Biochemist: A glutamate in a target loop, between a proline and a lysine, meets both chains of this antibody Fv. The target is a GIY-YIG nuclease family protein from a Rhodospirillales bacterium.

Target sequence: MLNIPRSGQKIFEVAIYNSDVQDLASRHRQHPGFDERWSRPQMRNVVARTESEARDLIAQRFPPEKGFVIQKVCQGRF

Starting Fv: VH: QVQLVQSGAEVKKPGSSVKVSCKASGYTYTPSLINWVRQAPGQGLEWMGWIRTDRDQKYYNPKFKGRVTITADKSTSTAYMELSSLRSEDTAVYYCARTRIMMGMRYWGQGTTVTVSS VL: DIVMTQSPDSLAVSLGERATINCRSSQSLLYDNGDNYLEWYQQKPGQPPKLLIYKASKLASGVPDRFSGSGSGTDFTLTISSLQAEDVAVYYCFHNLRSPYTFGGGTKVEIK

Modelled complex:
Amino acid sequence: MLNIPRSGQKIFEVAIYNSDVQDLASRHRQHPGFDERWSRPQMRNVVARTESEARDLIAQRFPPEKGFVIQKVCQGRF
Amino acid sequence: QVQLVQSGAEVKKPGSSVKVSCKASGYTYTPSLINWVRQAPGQGLEWMGWIRTDRDQKYYNPKFKGRVTITADKSTSTAYMELSSLRSEDTAVYYCARTRIMMGMRYWGQGTTVTVSS
Amino acid sequence: DIVMTQSPDSLAVSLGERATINCRSSQSLLYDNGDNYLEWYQQKPGQPPKLLIYKASKLASGVPDRFSGSGSGTDFTLTISSLQAEDVAVYYCFHNLRSPYTFGGGTKVEIK
């Protein structure tokens, strides 16, 4: 269950995939660190005040230098 | 067989800039990071930044206060590091190093000595 | 920034004896996938660094098995089980969990 947002915070739904996992899969190779499920977008919820903050929080947890790509960010209804 | 060949030694005056090249040869199958690392005489290793050439992403160590620019030319398989506003303390050997996907900086250039003196 | 602290600064070990180098990070290097993004590098005078260990404990290709890495989270150890003459070098730990990356200060290993 997600934490209830504090005043001024929102829930963002973020679709994330790993382009390195995708590329290796297309070459019939396994990624040495990340599951093959990362070849397709995975959803994560993030509590933040703005979309920019949500993207920053995701980038800390899913660093772009390791191949992670934010496909889409949507503000959730709550 | 992957090889990284760097440009030759340089002597620079304070306040000027230096641009060091790092040419990759051999076969590479996967996206990789090119890191830049320097070492002042008698000192330890200092990481300067990386570039990911397949997505034109880069990151600079904030300790260089915006003096570092890292670029790449895919057509020549060459990465570049430019350090501006040179000071005497920038005298160092500058290395490029390629990270094999999730397996560390496996391939290192031979190093480029940059001497900053008046 | 994640600070990497090595100990000792220098170490003298008799040939054939065990050398132990410690590295501590100011934040955990353990990632969600179970890997620790901690590497060990060896550097001999006049040479570029050489990768020894990646993901805290995985031996790089071509590195003798007398080298081993252990630890998780914030505390890591490089062990040389039986020191050889060619192992005289400076050893650095390095993290690549997230940018900016940092090296430890180095540990000089000498023969006693």

Structural biologist: That is Glu65. Numbering is sequential along each chain; H: and L: mark the antibody's heavy and light chains, and target residues have no prefix. All structures and binding effects here are computed, with no experimental test.

Biochemist: The starting design is our reference. L:Tyr31 lies against Phe34 and hydrogen-bonds to the Arg61 backbone, L:Asp32 pairs with Arg61, and L:Leu97 grazes Pro63 and Lys66. Which way does predicted affinity move with L:Tyr31Leu/L:Asp32Pro/L:Leu97Gly?

Structural biologist: Downward. Leucine shifts to Pro63 and Lys66, and proline rests against Arg61 and Phe62. Losing the ring contact, hydrogen bond and salt bridge probably outweighs that.

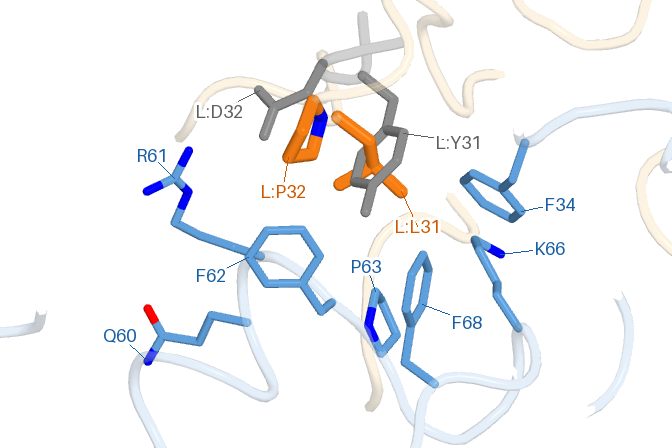
L:Tyr31Leu/L:Asp32Pro near Phe34, Arg61 and Pro63, with old side chains gray, new ones orange and target residues blue. Here and below, any dashes link polar atoms that lie close in one sampled model; the text follows the consensus of the predictions, so the two can differ.

Biochemist: L:Ser99 hydrogen-bonds to Glu65. Might L:Asp32Lys/L:Ser99Glu, which also replaces Arg61's partner, be expected to bind more poorly?

Structural biologist: Yes, far more poorly, with no reliable placement on the target. Both mutations would bring like charges together, a plausible cause.

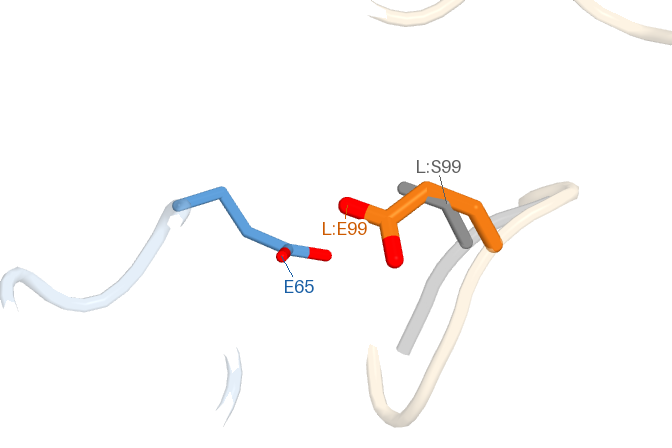
L:Ser99Glu beside Glu65, overlaid on the reference pose.

Biochemist: H:Ile101 in CDR-H3 contacts Asp20 and His31, while L:Asp35 brushes Gly33. Is H:Ile101Asp/L:Asp35Glu predicted to bind less well than the reference?

Structural biologist: Yes, less well. The new aspartate touches Pro32 instead, and the glutamate finds no lasting partner. An acid may be unwelcome so near Asp20.

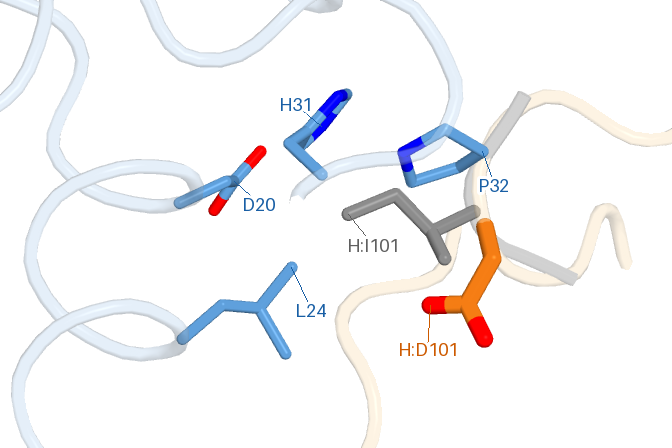
H:Ile101Asp with Asp20, Leu24, His31 and Pro32.

Biochemist: H:Tyr29 skims Arg27, L:Asn96 makes a backbone hydrogen bond to Lys66, and L:Tyr31 meets Phe34 and Arg61. Does H:Tyr29Asp/L:Tyr31Lys/L:Asn96Asp weaken modelled binding?

Structural biologist: It does. H:Asp29 gains a salt bridge to Arg29 and both backbone bonds survive, but lysine gives up Phe34, and CDR-H3 loses its contacts with Asp20 and His31. The lost packing may cost more than the bridge returns.

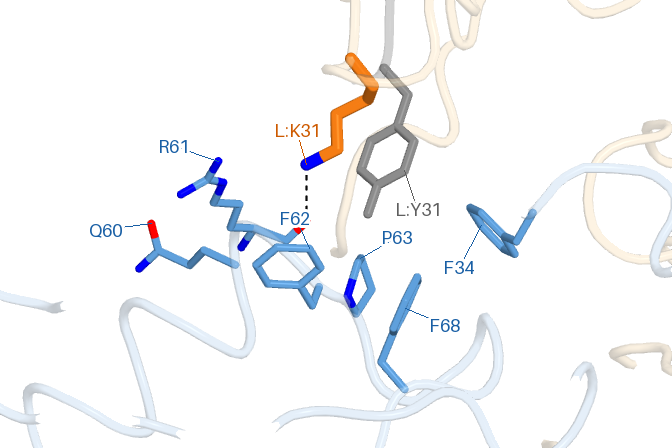
L:Tyr31Lys with Phe34, Arg61, Phe62 and Phe68.

Biochemist: H:Trp50 and L:Ser99 both contact Glu65, and L:Tyr37 leans on Lys66. Is it correct that H:Trp50Met/L:Tyr37Gln/L:Ser99Asp outperforms the reference in predicted binding?

Structural biologist: No, it underperforms. Methionine still touches Glu65 and glutamine hydrogen-bonds to Lys66. However, L:Asp99 sets a negative charge beside Glu65, which loses its bonds to that position and L:Tyr101. I suspect repulsion.

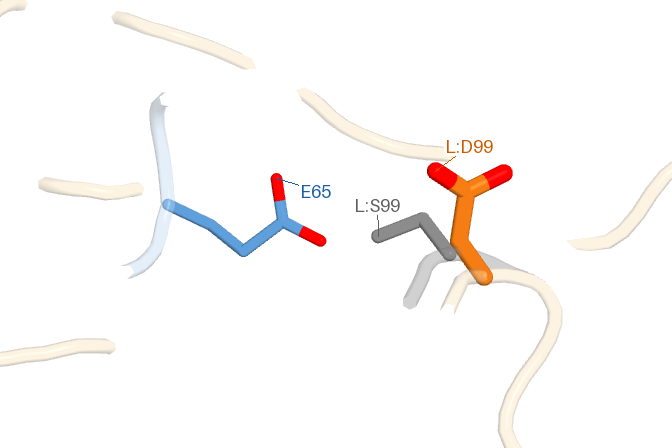
L:Ser99Asp beside Glu65.

Biochemist: H:Arg52 forms a salt bridge with Asp20 and bonds to the Glu65 backbone. L:Lys55 bonds to the Pro32 backbone, and L:Leu97 is at the fringe. Where does computed affinity go with H:Arg52Val/L:Lys55Arg/L:Leu97Pro?

Structural biologist: Sharply down, and no dependable complex emerges. Valine cannot supply arginine's charge or hydrogen bonds, though proline might also distort CDR-L3.

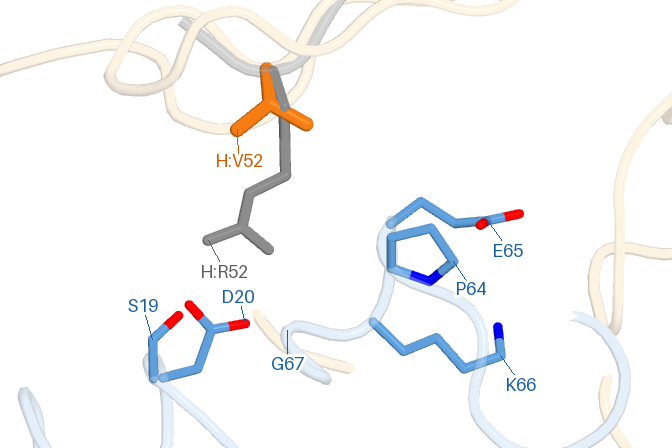
H:Arg52Val near Asp20 and Glu65, overlaid on the reference pose.

Biochemist: H:Leu33 touches Glu65, while L:Tyr37 and L:Asn96 hold Lys66. Should we expect poorer binding from H:Leu33Phe/L:Tyr37His/L:Asn96Gly?

Structural biologist: Yes. Histidine and glycine keep the Lys66 contacts, but phenylalanine has no steady partner and H:Arg52 loses its bond to Glu65. The larger ring may fit badly there.

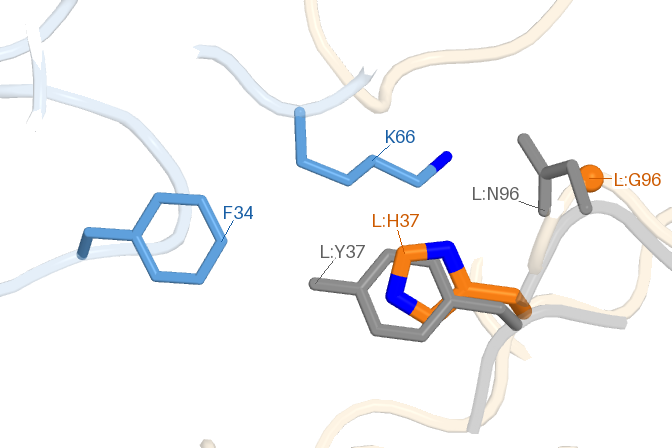
L:Tyr37His/L:Asn96Gly with Phe34 and Lys66.

Biochemist: Take H:Tyr29, lightly touching Arg27, and L:Lys55, bonded to Pro32. Does H:Tyr29Glu/L:Lys55Arg bind less well in the models?

Structural biologist: No, about as well, so the reference stays. Glutamate pairs with Arg27, and arginine preserves the Pro32 bond. A salt bridge at the rim may earn little, since water competes for both charges.

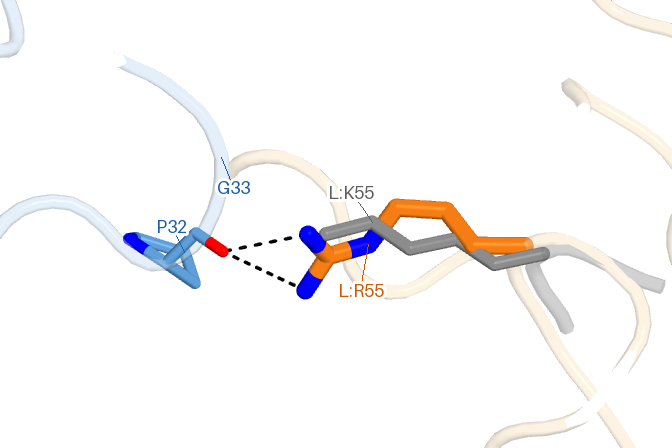
L:Lys55Arg with Pro32 and Gly33.

Biochemist: H:Gln57 just reaches Pro64, and L:Tyr31 sits against Phe34 and Arg61. Does H:Gln57Leu/L:Tyr31Trp weaken predicted binding?

Structural biologist: No, it strengthens it, and this mutant becomes the reference. Leucine settles against Pro64. Tryptophan keeps the Arg61 backbone bond while contacting Phe34, Phe62 and Phe68. Both probably bury more nonpolar surface, though their shares can't be separated.

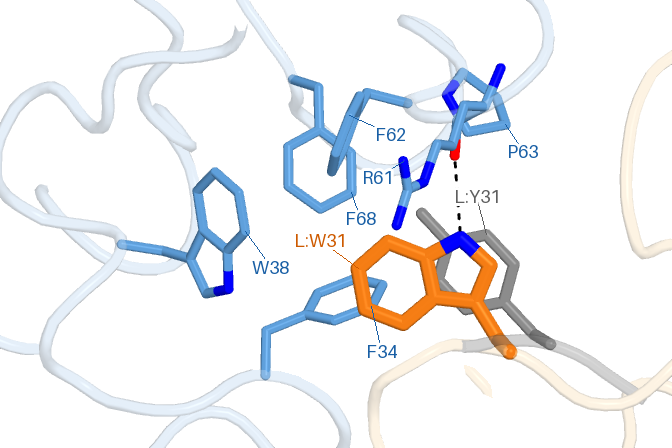
L:Tyr31Trp with Phe34, Trp38, Arg61, Phe62 and Phe68.

Biochemist: Now H:Leu57 covers Pro64, and L:Tyr37 still meets Lys66. Is it right that H:Leu57Ile/L:Tyr37Arg is predicted to outperform the reference?

Structural biologist: No, it falls short. Isoleucine retains Pro64, but arginine hardly reaches Lys66, and H:Met102 loses His31 and Pro32. A positive charge is probably a poor substitute for a ring beside lysine.

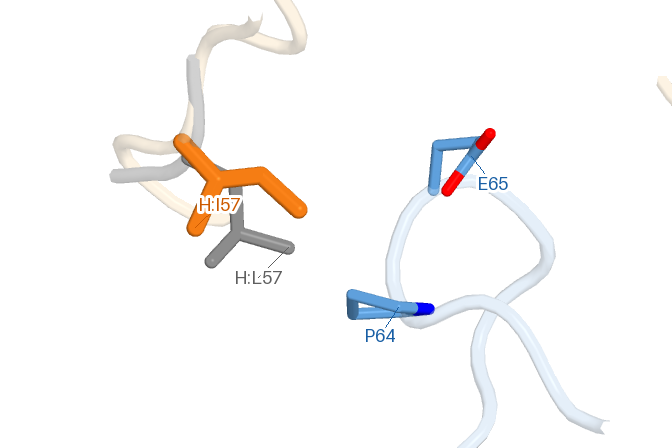
H:Leu57Ile with Pro64 and Glu65.

Biochemist: H:Leu33 contacts Glu65, H:Arg52 links Asp20 and Glu65, and L:Asp35 grazes Gly33. Which direction does modelled affinity take with H:Leu33Val/H:Arg52Glu/L:Asp35Ala?

Structural biologist: Steeply downward, with no trustworthy binding position. The likeliest cause is the charge reversal, which would put an acid between two target acids.

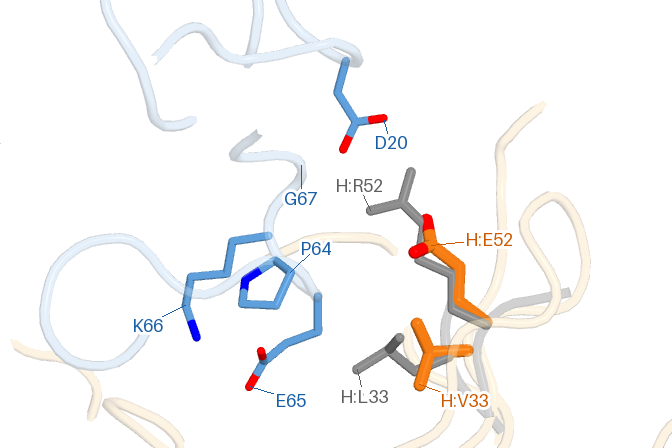
H:Arg52Glu/H:Leu33Val near Asp20 and Glu65, overlaid on the reference pose.

Biochemist: H:Met102 spans His31, Pro32 and Phe34, and L:Ser99 bonds to Glu65. Might H:Met102Thr/L:Ser99His be expected to bind more poorly?

Structural biologist: Yes, poorer binding is expected. Histidine keeps a bond to Glu65, but threonine reaches only Gly33 and Phe34, and other CDR-L3 contacts drop away. Methionine's length may suit this loop better.

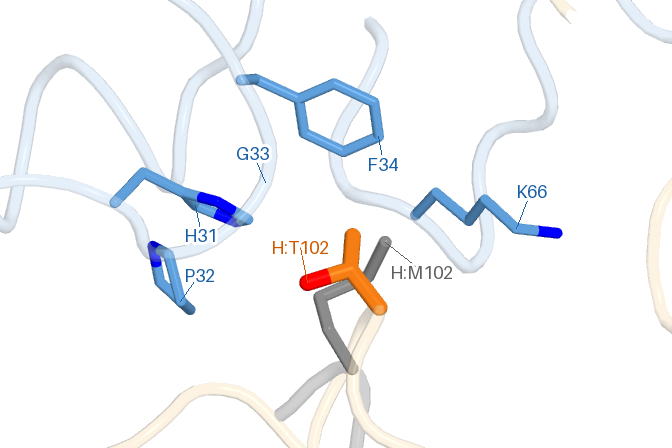
H:Met102Thr with His31, Pro32, Gly33 and Phe34.

Biochemist: H:Thr28 has no regular target contact, L:Asp32 pairs with Arg61, and L:Tyr37 touches Lys66. Is H:Thr28Glu/L:Asp32Glu/L:Tyr37Trp predicted to bind less well?

Structural biologist: No, better, and it is the new reference. L:Glu32 pairs with Arg44 instead and touches Phe62, while L:Trp37 contacts both Phe34 and Lys66. H:Glu28 stays unengaged, so the light-chain mutations are the likelier contributors.

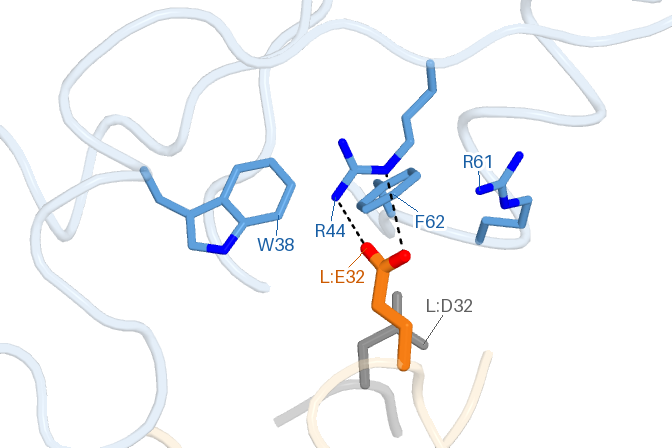
L:Asp32Glu with Trp38, Arg44, Arg61 and Phe62.

Biochemist: H:Arg52 still links Asp20 and Glu65, and H:Ile101 touches Asp20, His31 and Pro32. L:Trp31 nestles among Phe34, Trp38, Phe62 and Phe68. Does H:Arg52Lys/H:Ile101Leu/L:Trp31Asp weaken computed binding?

Structural biologist: It does. Lysine keeps the Asp20 bridge but not the Glu65 backbone bond, and leucine trades Asp20 for Leu24. Aspartate makes no steady contact, and vacating that aromatic cluster is probably costly.

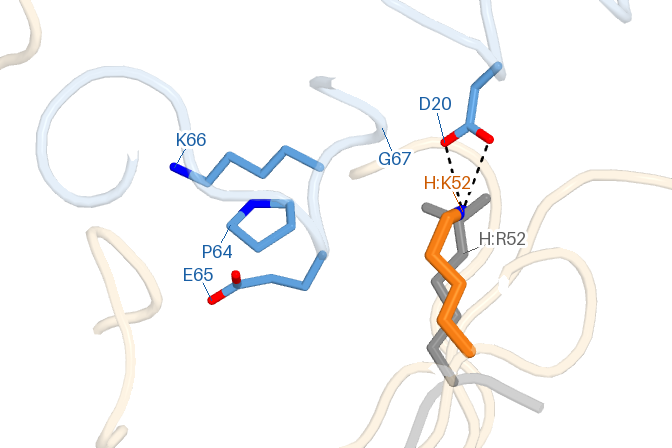
H:Arg52Lys with Asp20, Pro64 and Glu65.

Biochemist: H:Trp50 lies against Glu65, H:Leu57 against Pro64, and L:Leu97 skims Pro63 and Lys66. Would you say H:Trp50Asp/H:Leu57His/L:Leu97Gln outperforms the reference in predicted binding?

Structural biologist: No, it underperforms badly, and its position on the target is uncertain. Replacing a large ring with an acid next to Glu65 is my main suspect.

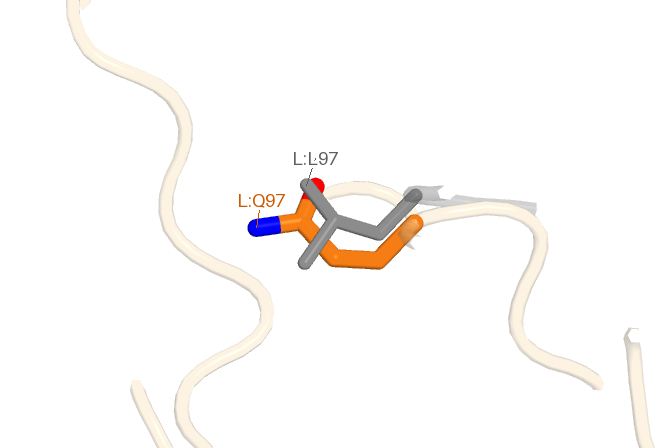
L:Leu97Gln overlaid on the reference pose, with no target residue close enough to draw.

Biochemist: H:Thr30 makes no steady contact, and L:Lys55 now only brushes Pro32 and Gly33. Which way does predicted affinity move with H:Thr30Ile/L:Lys55Pro?

Structural biologist: Upward, so it takes over as the reference. Neither new residue holds the target. Elsewhere, H:Pro31 gains Leu24, H:Arg55 gains a salt bridge to Asp23, and H:Ile101 leaves its former partners for Lys66. The effect may be indirect, through loop shape; the mutated residues' contacts don't explain it.

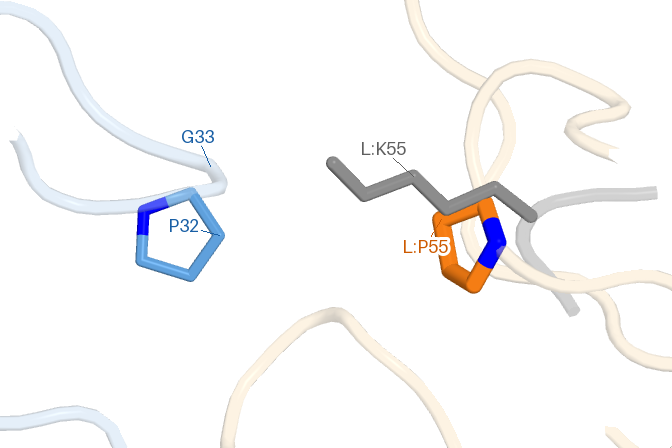
L:Lys55Pro with Pro32 and Gly33.

Biochemist: H:Trp50 and H:Arg52 flank Glu65, the arginine also holding Asp20, and L:Trp31 occupies the aromatic cluster. Should H:Trp50Lys/H:Arg52Asn/L:Trp31Ile be expected to bind more poorly?

Structural biologist: Yes, much more poorly, with no credible docked arrangement. Large side chains disappear from both the acidic and aromatic patches, so the blame can't be divided.

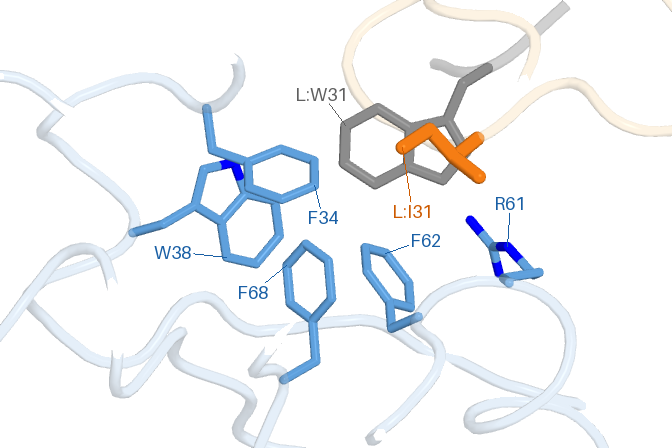
L:Trp31Ile with Phe34, Trp38, Arg61, Phe62 and Phe68.

Biochemist: H:Arg55 bonds to Ser19 and pairs with Asp20 and Asp23. L:Glu32 meets Arg44 and Phe62, and L:Asn96 bonds to Lys66. Does H:Arg55Ser/L:Glu32Asp/L:Asn96Asp bind less well in the models?

Structural biologist: Yes, less well. L:Asp32 keeps both partners and L:Asp96 even adds a salt bridge to Lys66, but serine has no steady contact. That points to the loss of the arginine.

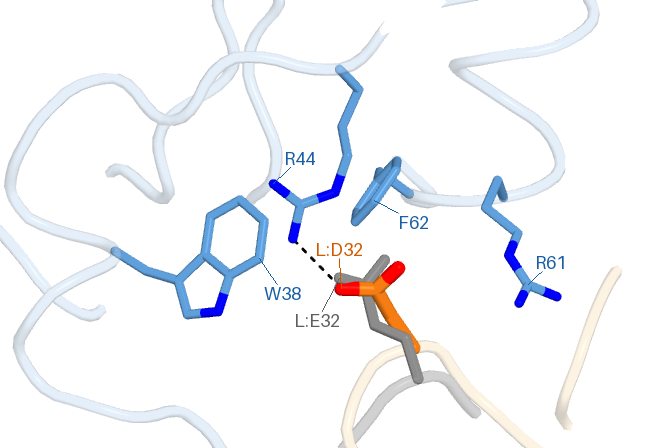
L:Glu32Asp with Trp38, Arg44, Arg61 and Phe62.

Biochemist: Which design comes out best overall?

Structural biologist: The one carrying H:Thr28Glu/H:Thr30Ile/H:Gln57Leu and L:Tyr31Trp/L:Asp32Glu/L:Tyr37Trp/L:Lys55Pro. It is predicted to bind far better than the start, with a confidently modelled interface.

Its sequence: VH: QVQLVQSGAEVKKPGSSVKVSCKASGYEYIPSLINWVRQAPGQGLEWMGWIRTDRDLKYYNPKFKGRVTITADKSTSTAYMELSSLRSEDTAVYYCARTRIMMGMRYWGQGTTVTVSS VL: DIVMTQSPDSLAVSLGERATINCRSSQSLLWENGDNWLEWYQQKPGQPPKLLIYPASKLASGVPDRFSGSGSGTDFTLTISSLQAEDVAVYYCFHNLRSPYTFGGGTKVEIK

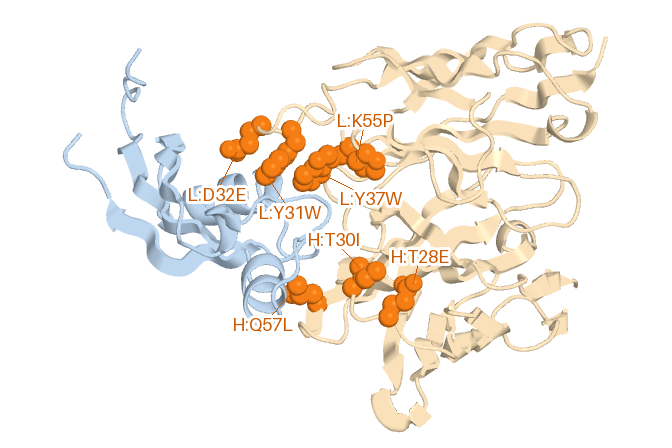
The final complex, with the target pale blue, the binder pale orange and side chains that differ from the start as orange spheres.

Biochemist: So what does this target want from a binder?

Structural biologist: The mutations all come in groups, so individual roles are inferred. The predictions favor large aromatics around Phe34: L:Trp31 reaching into Trp38, Phe62 and Phe68, and L:Trp37 extending to Lys66. They favor nonpolar cover from H:Leu57 on Pro64 and H:Met102 along His31 to Phe34. For charges, they favor H:Arg52 and H:Arg55 facing Asp20, the latter also reaching Asp23, and an acid at L:32 near Arg44 and Arg61. Glu65 is best enclosed by H:Leu33 and H:Trp50, with neutral hydrogen-bond donors at L:Ser99 and L:Tyr101.

They disfavor new acids beside Glu65 or Asp20, positive charges at L:32 or L:37, and smaller or nonaromatic residues at L:31. An extra salt bridge does not appear to make up for losing these core contacts.